The binder covered a surface on a putative pre-16S rRNA nuclease from the Microgenomates group where helices run beside a short stretch of strand and its adjoining loop. Leucine, isoleucine, alanine and proline give this surface a hydrophobic character, with charged and polar side chains close by.

Target sequence: MKYLGIDFGLRRVGLATSDGELASPLKIIEGKNLKELIKKVLEESMGFDRIVVGMPEGKTGKMVNGFINNLKKHGLEVVEADETLSSREAQSIAVISGVSRKKRKFNDDKAAAIILQNYLDTL

The starting design was a helical minibinder of 74 residues: SEEEEKEEISIIIRALRYIKLIVYLLYFDVREEAEEEKEGDEKEEKEKLAAIILKITRFLRRLLKKLRRIKRAQ

Computed backbone of the complex, before any changes:
């Protein structure tokens, strides 16, 4: 069982992977617009059995819902994950502790790993 | 009282979730530093450290699962 975790953002998407036990950051994808980001993420999603997407509250959630529907139309199994202890908390801790390096865009892919790990912990 | 014990377990669970998050973020940083190093003693030491941190993360995950099961049984 291969899992992909997604922390969806407007200009960047964080990706993480797991074989079902521990999630690991994979990469950060950048795009100029939503259409380009969807294309790139769809390409990366191929070969995974389950896609776990972090669901932000509010207006940003509408964009993420559109993305999820696109993935489902391509036959992917998609699960919506609660953002409790999600990217916002991870970002705050990383900044305060100084564990982030600028060149790695620390928060996006690590946030995706935390989202995926939180989902895996519920199984 | 049972209600007081259940509240204490909840506080412990929240604290452990926070600690696990910090340790997990540390694991990511050490692993990335090891990947950036070329072969040598420094890379090996960082890989050993990452393995230790990962073991701590796995322990915290198992402990949280056990505590959540205990809380639900009450």
């Amino acid at each position: 069982m291969k899992y992909l975790g997604i922390d969806f953002g407007l200009r960047r998407v964080g990706l993480a992977t797991s074989d079902g036990e521990l999630a690991s950051p994979l990469k950060i994808i950048e795009g100029k617009n939503l259409k380009e980001l969807i294309k790139k993420v769809l390409e990366e999603s191929m070969g995974f059995d389950r896609i776990v997407v972090g669901m932000p509250e509010g207006k940003t959630g509408k964009m993420v819902n559109g993305f999820i529907n696109n993935l489902k139309k391509h036959g992917l199994e998609v699960v919506e994950a609660d953002e409790t202890l999600s990217s916002r908390e991870a970002q705050s801790i990383a900044v305060i502790s100084g564990v982030s390096r600028k060149k790695r865009k620390f928060n996006d892919d690590k946030a995706a790993a935390i989202i995926l790990q939180n989902y895996l912990d519920t199984l | 009282s049972e209600e007081e014990e259940k509240e204490e377990i909840s506080i412990i669970i929240r604290a452990l979730r926070y600690i696990k998050l910090i340790v997990y973020l540390l694991y990511f940083d050490v692993r990335e530093e090891a990947e950036e190093e070329k072969e040598g003693d420094e890379k090996e030491e960082k890989e050993k450290l990452a393995a230790i941190i990962l073991k701590i993360t796995r322990f915290l995950r198992r402990l949280l699962k056990k505590l959540r099961r205990i809380k639900r049984a009450q």

Every structure and outcome described here was computed, and none was measured. Each variant was made from the working design, meaning the best one so far, and compared with it. All swaps were in the binder.

## Variant 1: F28A

Phe28, in the binder's first helix, was cut back to alanine. The starting design had no reliable placement on the target, so its residues had no assignable partners. The variant came out behind in the prediction and also lacked a dependable pose. Losing hydrophobic surface may have mattered, but no contacts showed this.

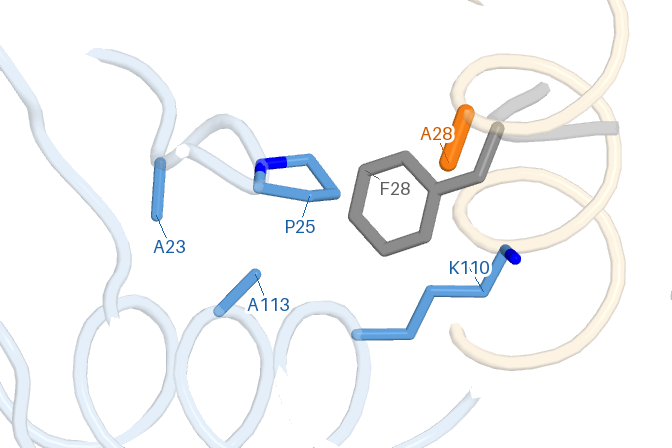
F28A is shown with the old side chain in gray, the new one in orange, and target residues Ala23, Pro25, Lys110 and Ala113 in blue. These views use one predicted model apiece and draw its polar contacts as dashes; some don't hold up in repeat predictions, and the text doesn't count them.

## Variant 2: L25Y

Tyrosine replaced Leu25 in the binder's first helix, another residue whose partners were unknown. The swap was predicted to be tolerated, without gain. The larger aromatic side chain left the placement unresolved and was not kept.

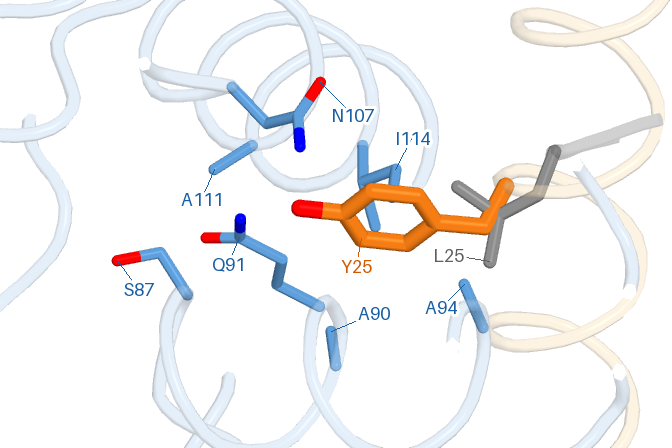
L25Y is shown with target residues including Ala90, Gln91, Ala94 and Ile114.

## Variant 3: E32I

The binder's Glu32, further along that helix and without established contacts, became isoleucine. The prediction put the variant level with the working design. Trading a charge for a branched hydrocarbon produced no clear docking, and glutamate stayed.

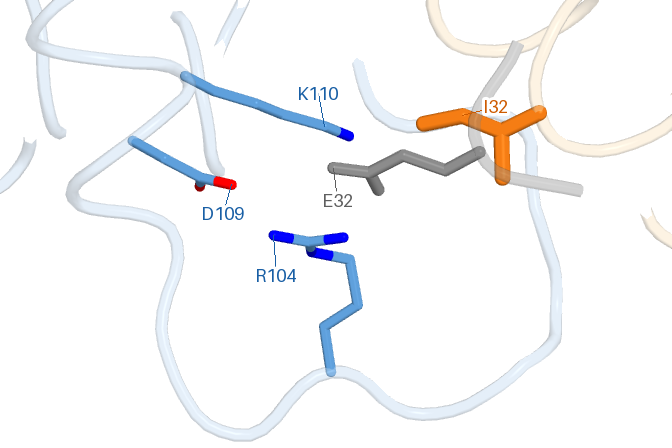
E32I appears alongside target residues Arg104, Asp109 and Lys110.

## Variant 4: F28G and R58E

Glycine replaced the binder's Phe28, while Arg58 in its second helix became glutamate. Neither original residue had a known partner. Together the swaps were predicted to be damaging, and the pose remained uncertain. Glycine removes the side chain and tends to destabilize helices, but the charge reversal could also have been responsible.

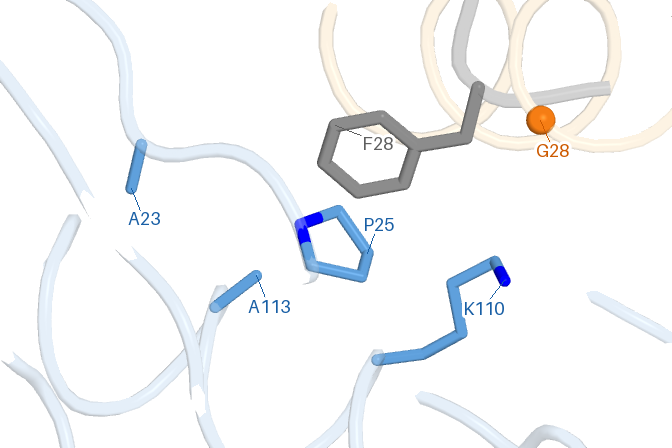
F28G is shown with target residues Ala23, Pro25, Lys110 and Ala113.

## Variant 5: E33L and R61Q

Two charged binder residues with undefined contacts changed: Glu33 in the first helix to leucine, and Arg61 in the second to glutamine. The variant came out about even. Contacts could be assigned in this model, with Leu33 against target Ser100 and Gln61 hydrogen-bonded to the backbone of target Glu21. They brought no overall advantage, so neither swap was carried forward.

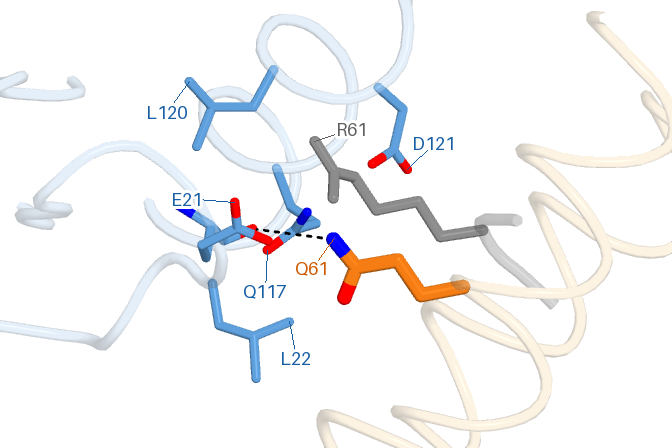
R61Q is drawn with target residues Glu21, Leu22, Gln117, Leu120 and Asp121.

## Variant 6: Y24W

Tyr24 in the binder's first helix, which had no trustworthy contacts, was enlarged to tryptophan. This was predicted to be tolerated but no better. The bigger ring did not settle the binder on the target, and the working design stood.

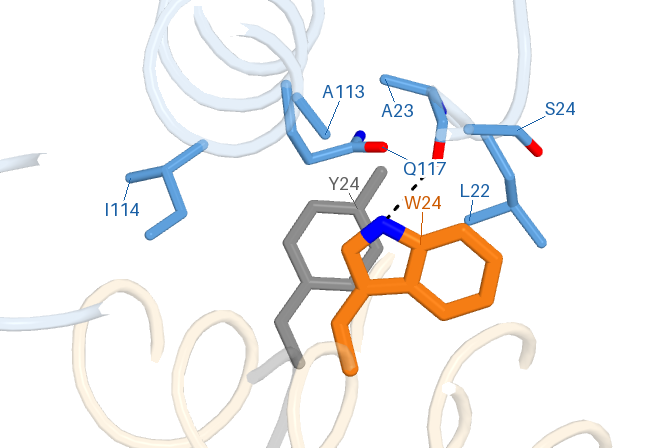
Y24W is shown with target residues including Leu22, Ala23, Ile114 and Gln117.

## Variant 7: F28W and L54Q

The binder's Phe28 became tryptophan and its second-helix Leu54 became glutamine, again with no prior contacts to consult. The prediction was essentially unchanged, and neither swap was kept. With the docking still unclear, two neutral changes could not be told from two that cancelled.

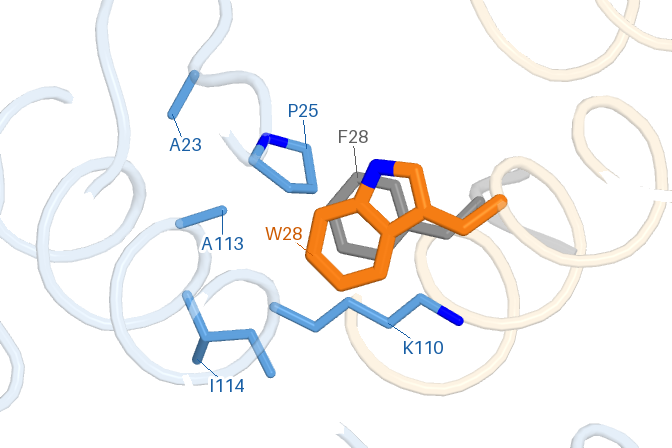
F28W appears with target residues Ala23, Pro25, Lys110, Ala113 and Ile114.

## Variant 8: Y24F and D29N

These first-helix swaps removed the hydroxyl of binder Tyr24 and the charge of binder Asp29, both without defined partners. The pair finished level in the prediction. No credible pose emerged from these conservative changes, and the starting design remained in place.

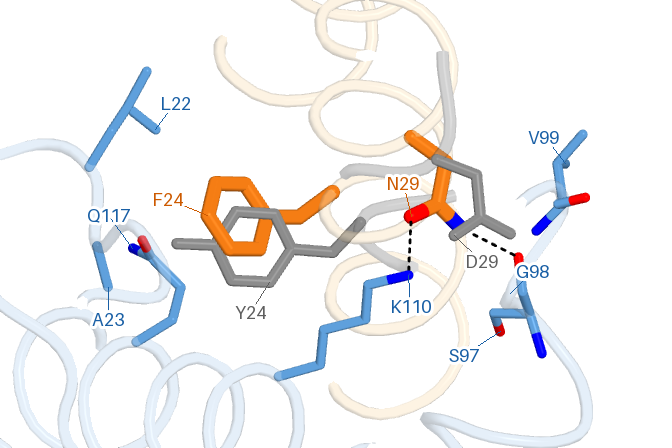
Y24F and D29N are shown with target residues including Leu22, Ser97, Lys110 and Gln117.

## Variant 9: I22E and E32K

In the binder's first helix, Ile22 became glutamate and Glu32 became lysine. What either had touched was unknown. The variant came out behind in the prediction. It had no reliable placement either, so contacts could not say whether the lost hydrophobic side chain or the reversed charge was at fault.

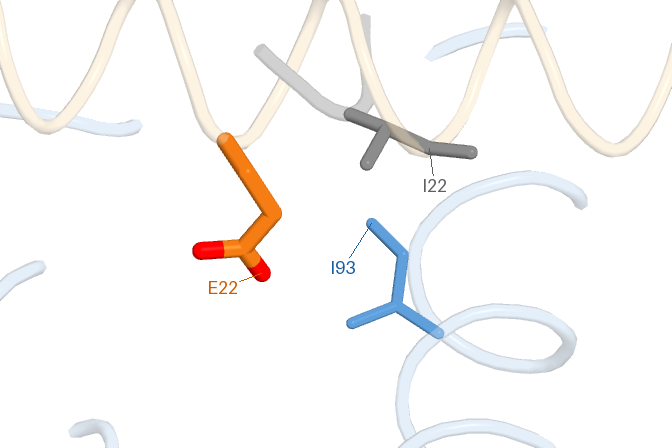
I22E is drawn with target residue Ile93.

## Variant 10: L21N

Leu21 in the binder's first helix, also without assignable partners, became the similarly sized but polar asparagine. The swap was predicted to be advantageous and entered the working design. The binder now had a defined pose, with Asn21 hydrogen-bonded to target Glu89 and resting against target Ile114. An amide probably suited this boundary between polar and hydrophobic surface, since it can donate a hydrogen bond to a carboxylate and leucine cannot.

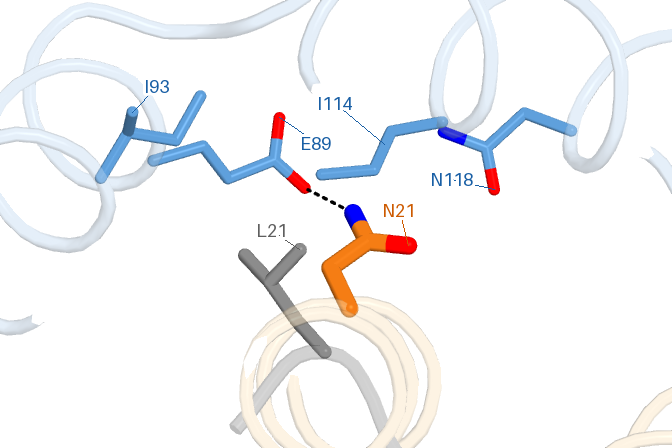
L21N is shown with target residues Glu89, Ile93, Ile114 and Asn118.

## Variant 11: F28L

The binder's Phe28, now lying against target Pro25, Lys110 and Ala113, was changed to leucine. This variant came out ahead in the prediction and was carried forward.

Of those partners, Leu28 kept only Pro25, but contacts appeared elsewhere. Binder Tyr24 met target Ile114, binder Arg31 hydrogen-bonded to target Ser24, and binder Arg58 formed a salt bridge with target Glu21. The smaller side chain may have let both helices seat better. Alanine's earlier setback, albeit in the starting design, suggested that some hydrophobic bulk was still needed.

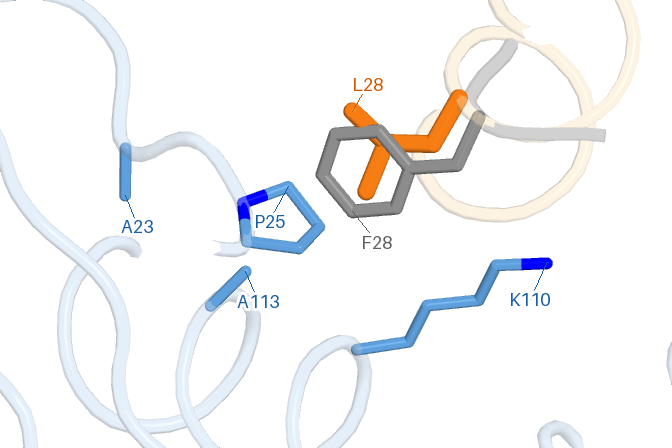
F28L appears with target residues Ala23, Pro25, Lys110 and Ala113.

## Variant 12: E44R and K65R

Arginine replaced both Glu44 and Lys65 in the binder's second helix, where neither had touched the target consistently. The pair was predicted to be advantageous, and both swaps were kept. Neither arginine made a lasting contact, although binder Asn21 gained a hydrogen bond to target Asn118. An indirect effect of charge or helix stability was possible, but the local contacts did not explain the result.

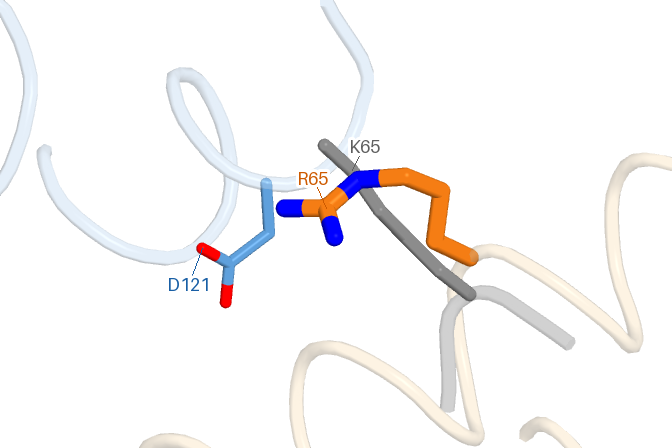
K65R is shown with target residue Asp121.

## Variant 13: E2R and Y18I

In the binder's first helix, Glu2, which had no persistent target partner, became arginine, and Tyr18, which leaned on target Glu89, became isoleucine. The prediction placed this variant behind. Arg2 found no steady partner and Ile18 still touched Glu89, while binder Glu36 lost its packing against target Lys102. That distant loss hinted at a shift in seating, though neither swap could be singled out.

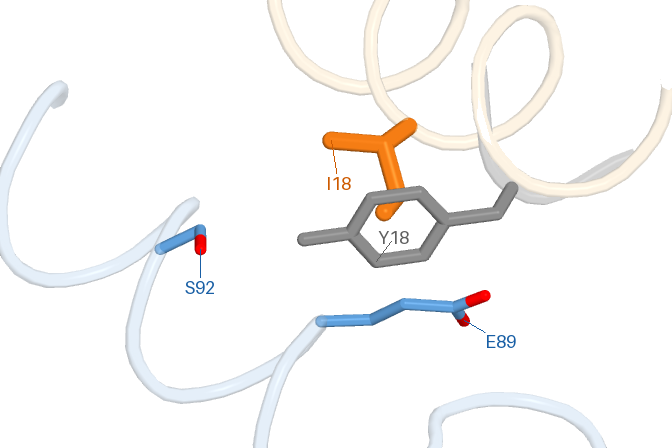
Y18I is drawn with target residues Glu89 and Ser92.

## Variant 14: R58F

The binder's Arg58, salt-bridged to target Glu21, was replaced by phenylalanine. The swap was predicted to be damaging. Phe58 lay against target Leu22, and binder Arg61 took up a salt bridge with Glu21 while losing its hydrogen bond to that residue's backbone. Binder Asn21 also lost its hydrogen bond to target Glu89, and binder Tyr24 its contact with target Ile114. The original charge pair probably helped align the binder in a way that hydrophobic packing could not replace.

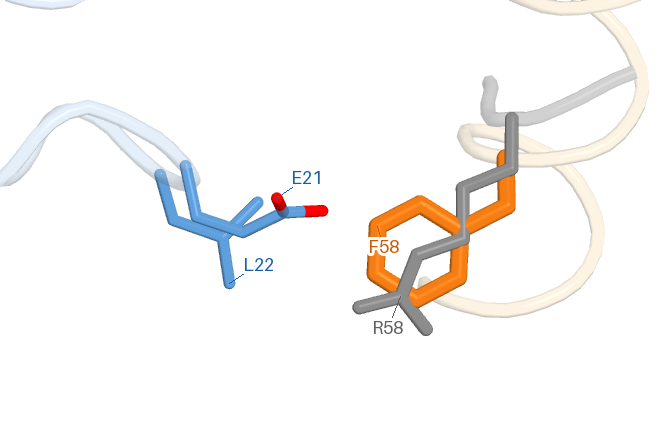
R58F is shown with target residues Glu21 and Leu22.

## Variant 15: Y24F and K71L

Binder Tyr24 became phenylalanine and second-helix Lys71 became leucine. The tyrosine had touched target Leu22, Ile114 and Gln117 and hydrogen-bonded to the backbone of target Ala23, whereas the lysine had no regular partner. The variant came out ahead in the prediction and became the working design.

Phe24 gave up the hydrogen bond but extended its packing to target Ala23 and Ala113, and binder Arg61 gained a salt bridge with target Glu21. Leu71 made no stable contact. The ring may have fitted this hydrophobic patch better without its hydroxyl. However, Y24F had brought no gain alongside D29N in the starting design, so any benefit seemed to depend on context, and K71L may have contributed.

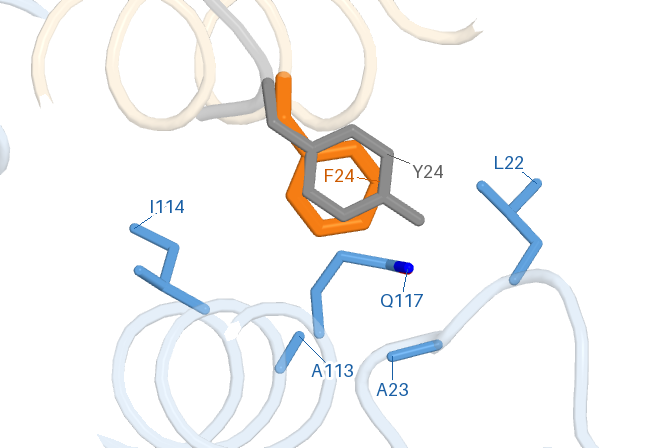
Y24F appears with target residues Leu22, Ala23, Ala113, Ile114 and Gln117.

## Variant 16: R17M and L49E

Arg17 in the binder's first helix, which rested on target Asn118, became methionine. Leu49 in the second, with no sustained target contact, became glutamate. The combination came out behind in the prediction. Met17 only grazed target Ser86 and Asn118, while Glu49 formed a salt bridge with target Arg101 and binder Tyr18 reached target Ile93. Looser contact at Asn118, or the loss of a leucine that may have supported the binder's fold, could have outweighed those additions.

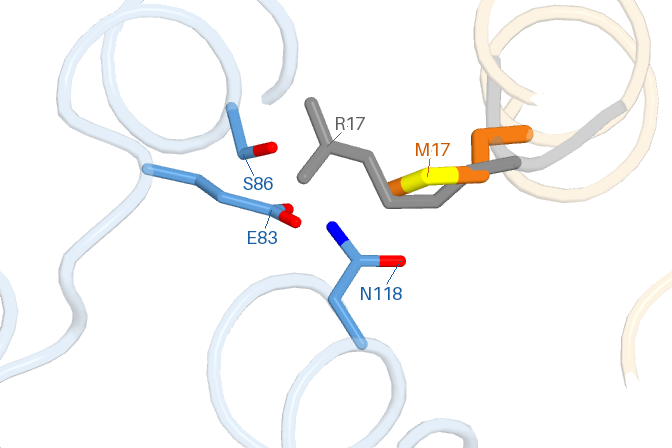
R17M is shown with target residues Glu83, Ser86 and Asn118.

## The final design

Variant 15 was the best overall, carrying L21N, Y24F, F28L, E44R, K65R and K71L. It came out far ahead of the start in the prediction, with a confidently modelled interface.

Final sequence: SEEEEKEEISIIIRALRYIKNIVFLLYLDVREEAEEEKEGDEKREKEKLAAIILKITRFLRRLLRKLRRILRAQ

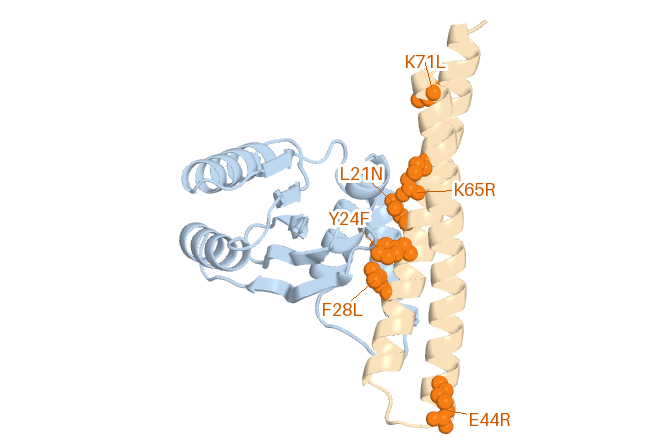
The whole final complex is shown with the target in pale blue, the binder in pale orange, and side chains that differ from the start as orange spheres.

## What this target wants from a binder

The predictions favored a hydrophobic face on the binder's first helix. Phenylalanine at position 24 covered target Leu22, Ala23, Ala113, Ile114 and Gln117, and a medium-sized leucine at 28 met target Pro25 and Lys110. Binder Ile22 and Leu25 extended this face to target Ile96, while binder Tyr27 and second-helix Leu54 shared target Leu22. At binder position 21, asparagine was preferred to leucine, offering a hydrogen bond to target Glu89.

Around that face, the favored model used complementary charges. Binder Arg58 and Arg61 paired with target Glu21, and binder Lys20 and Arg61 with target Asp121. The binder's acidic Asp29, Glu32 and Glu36 engaged the target's basic Lys110, Arg104 and Lys102, although most of these pairings were never tested singly.

The predictions argued against shrinking binder position 28 to alanine or exchanging the arginine at 58 for an aromatic ring. Paired swaps gave weaker grounds for leaving binder Arg17, Tyr18, Ile22 and Leu49 alone. Overall, they favored side chains that let the whole interface fit together, even at the cost of a local contact.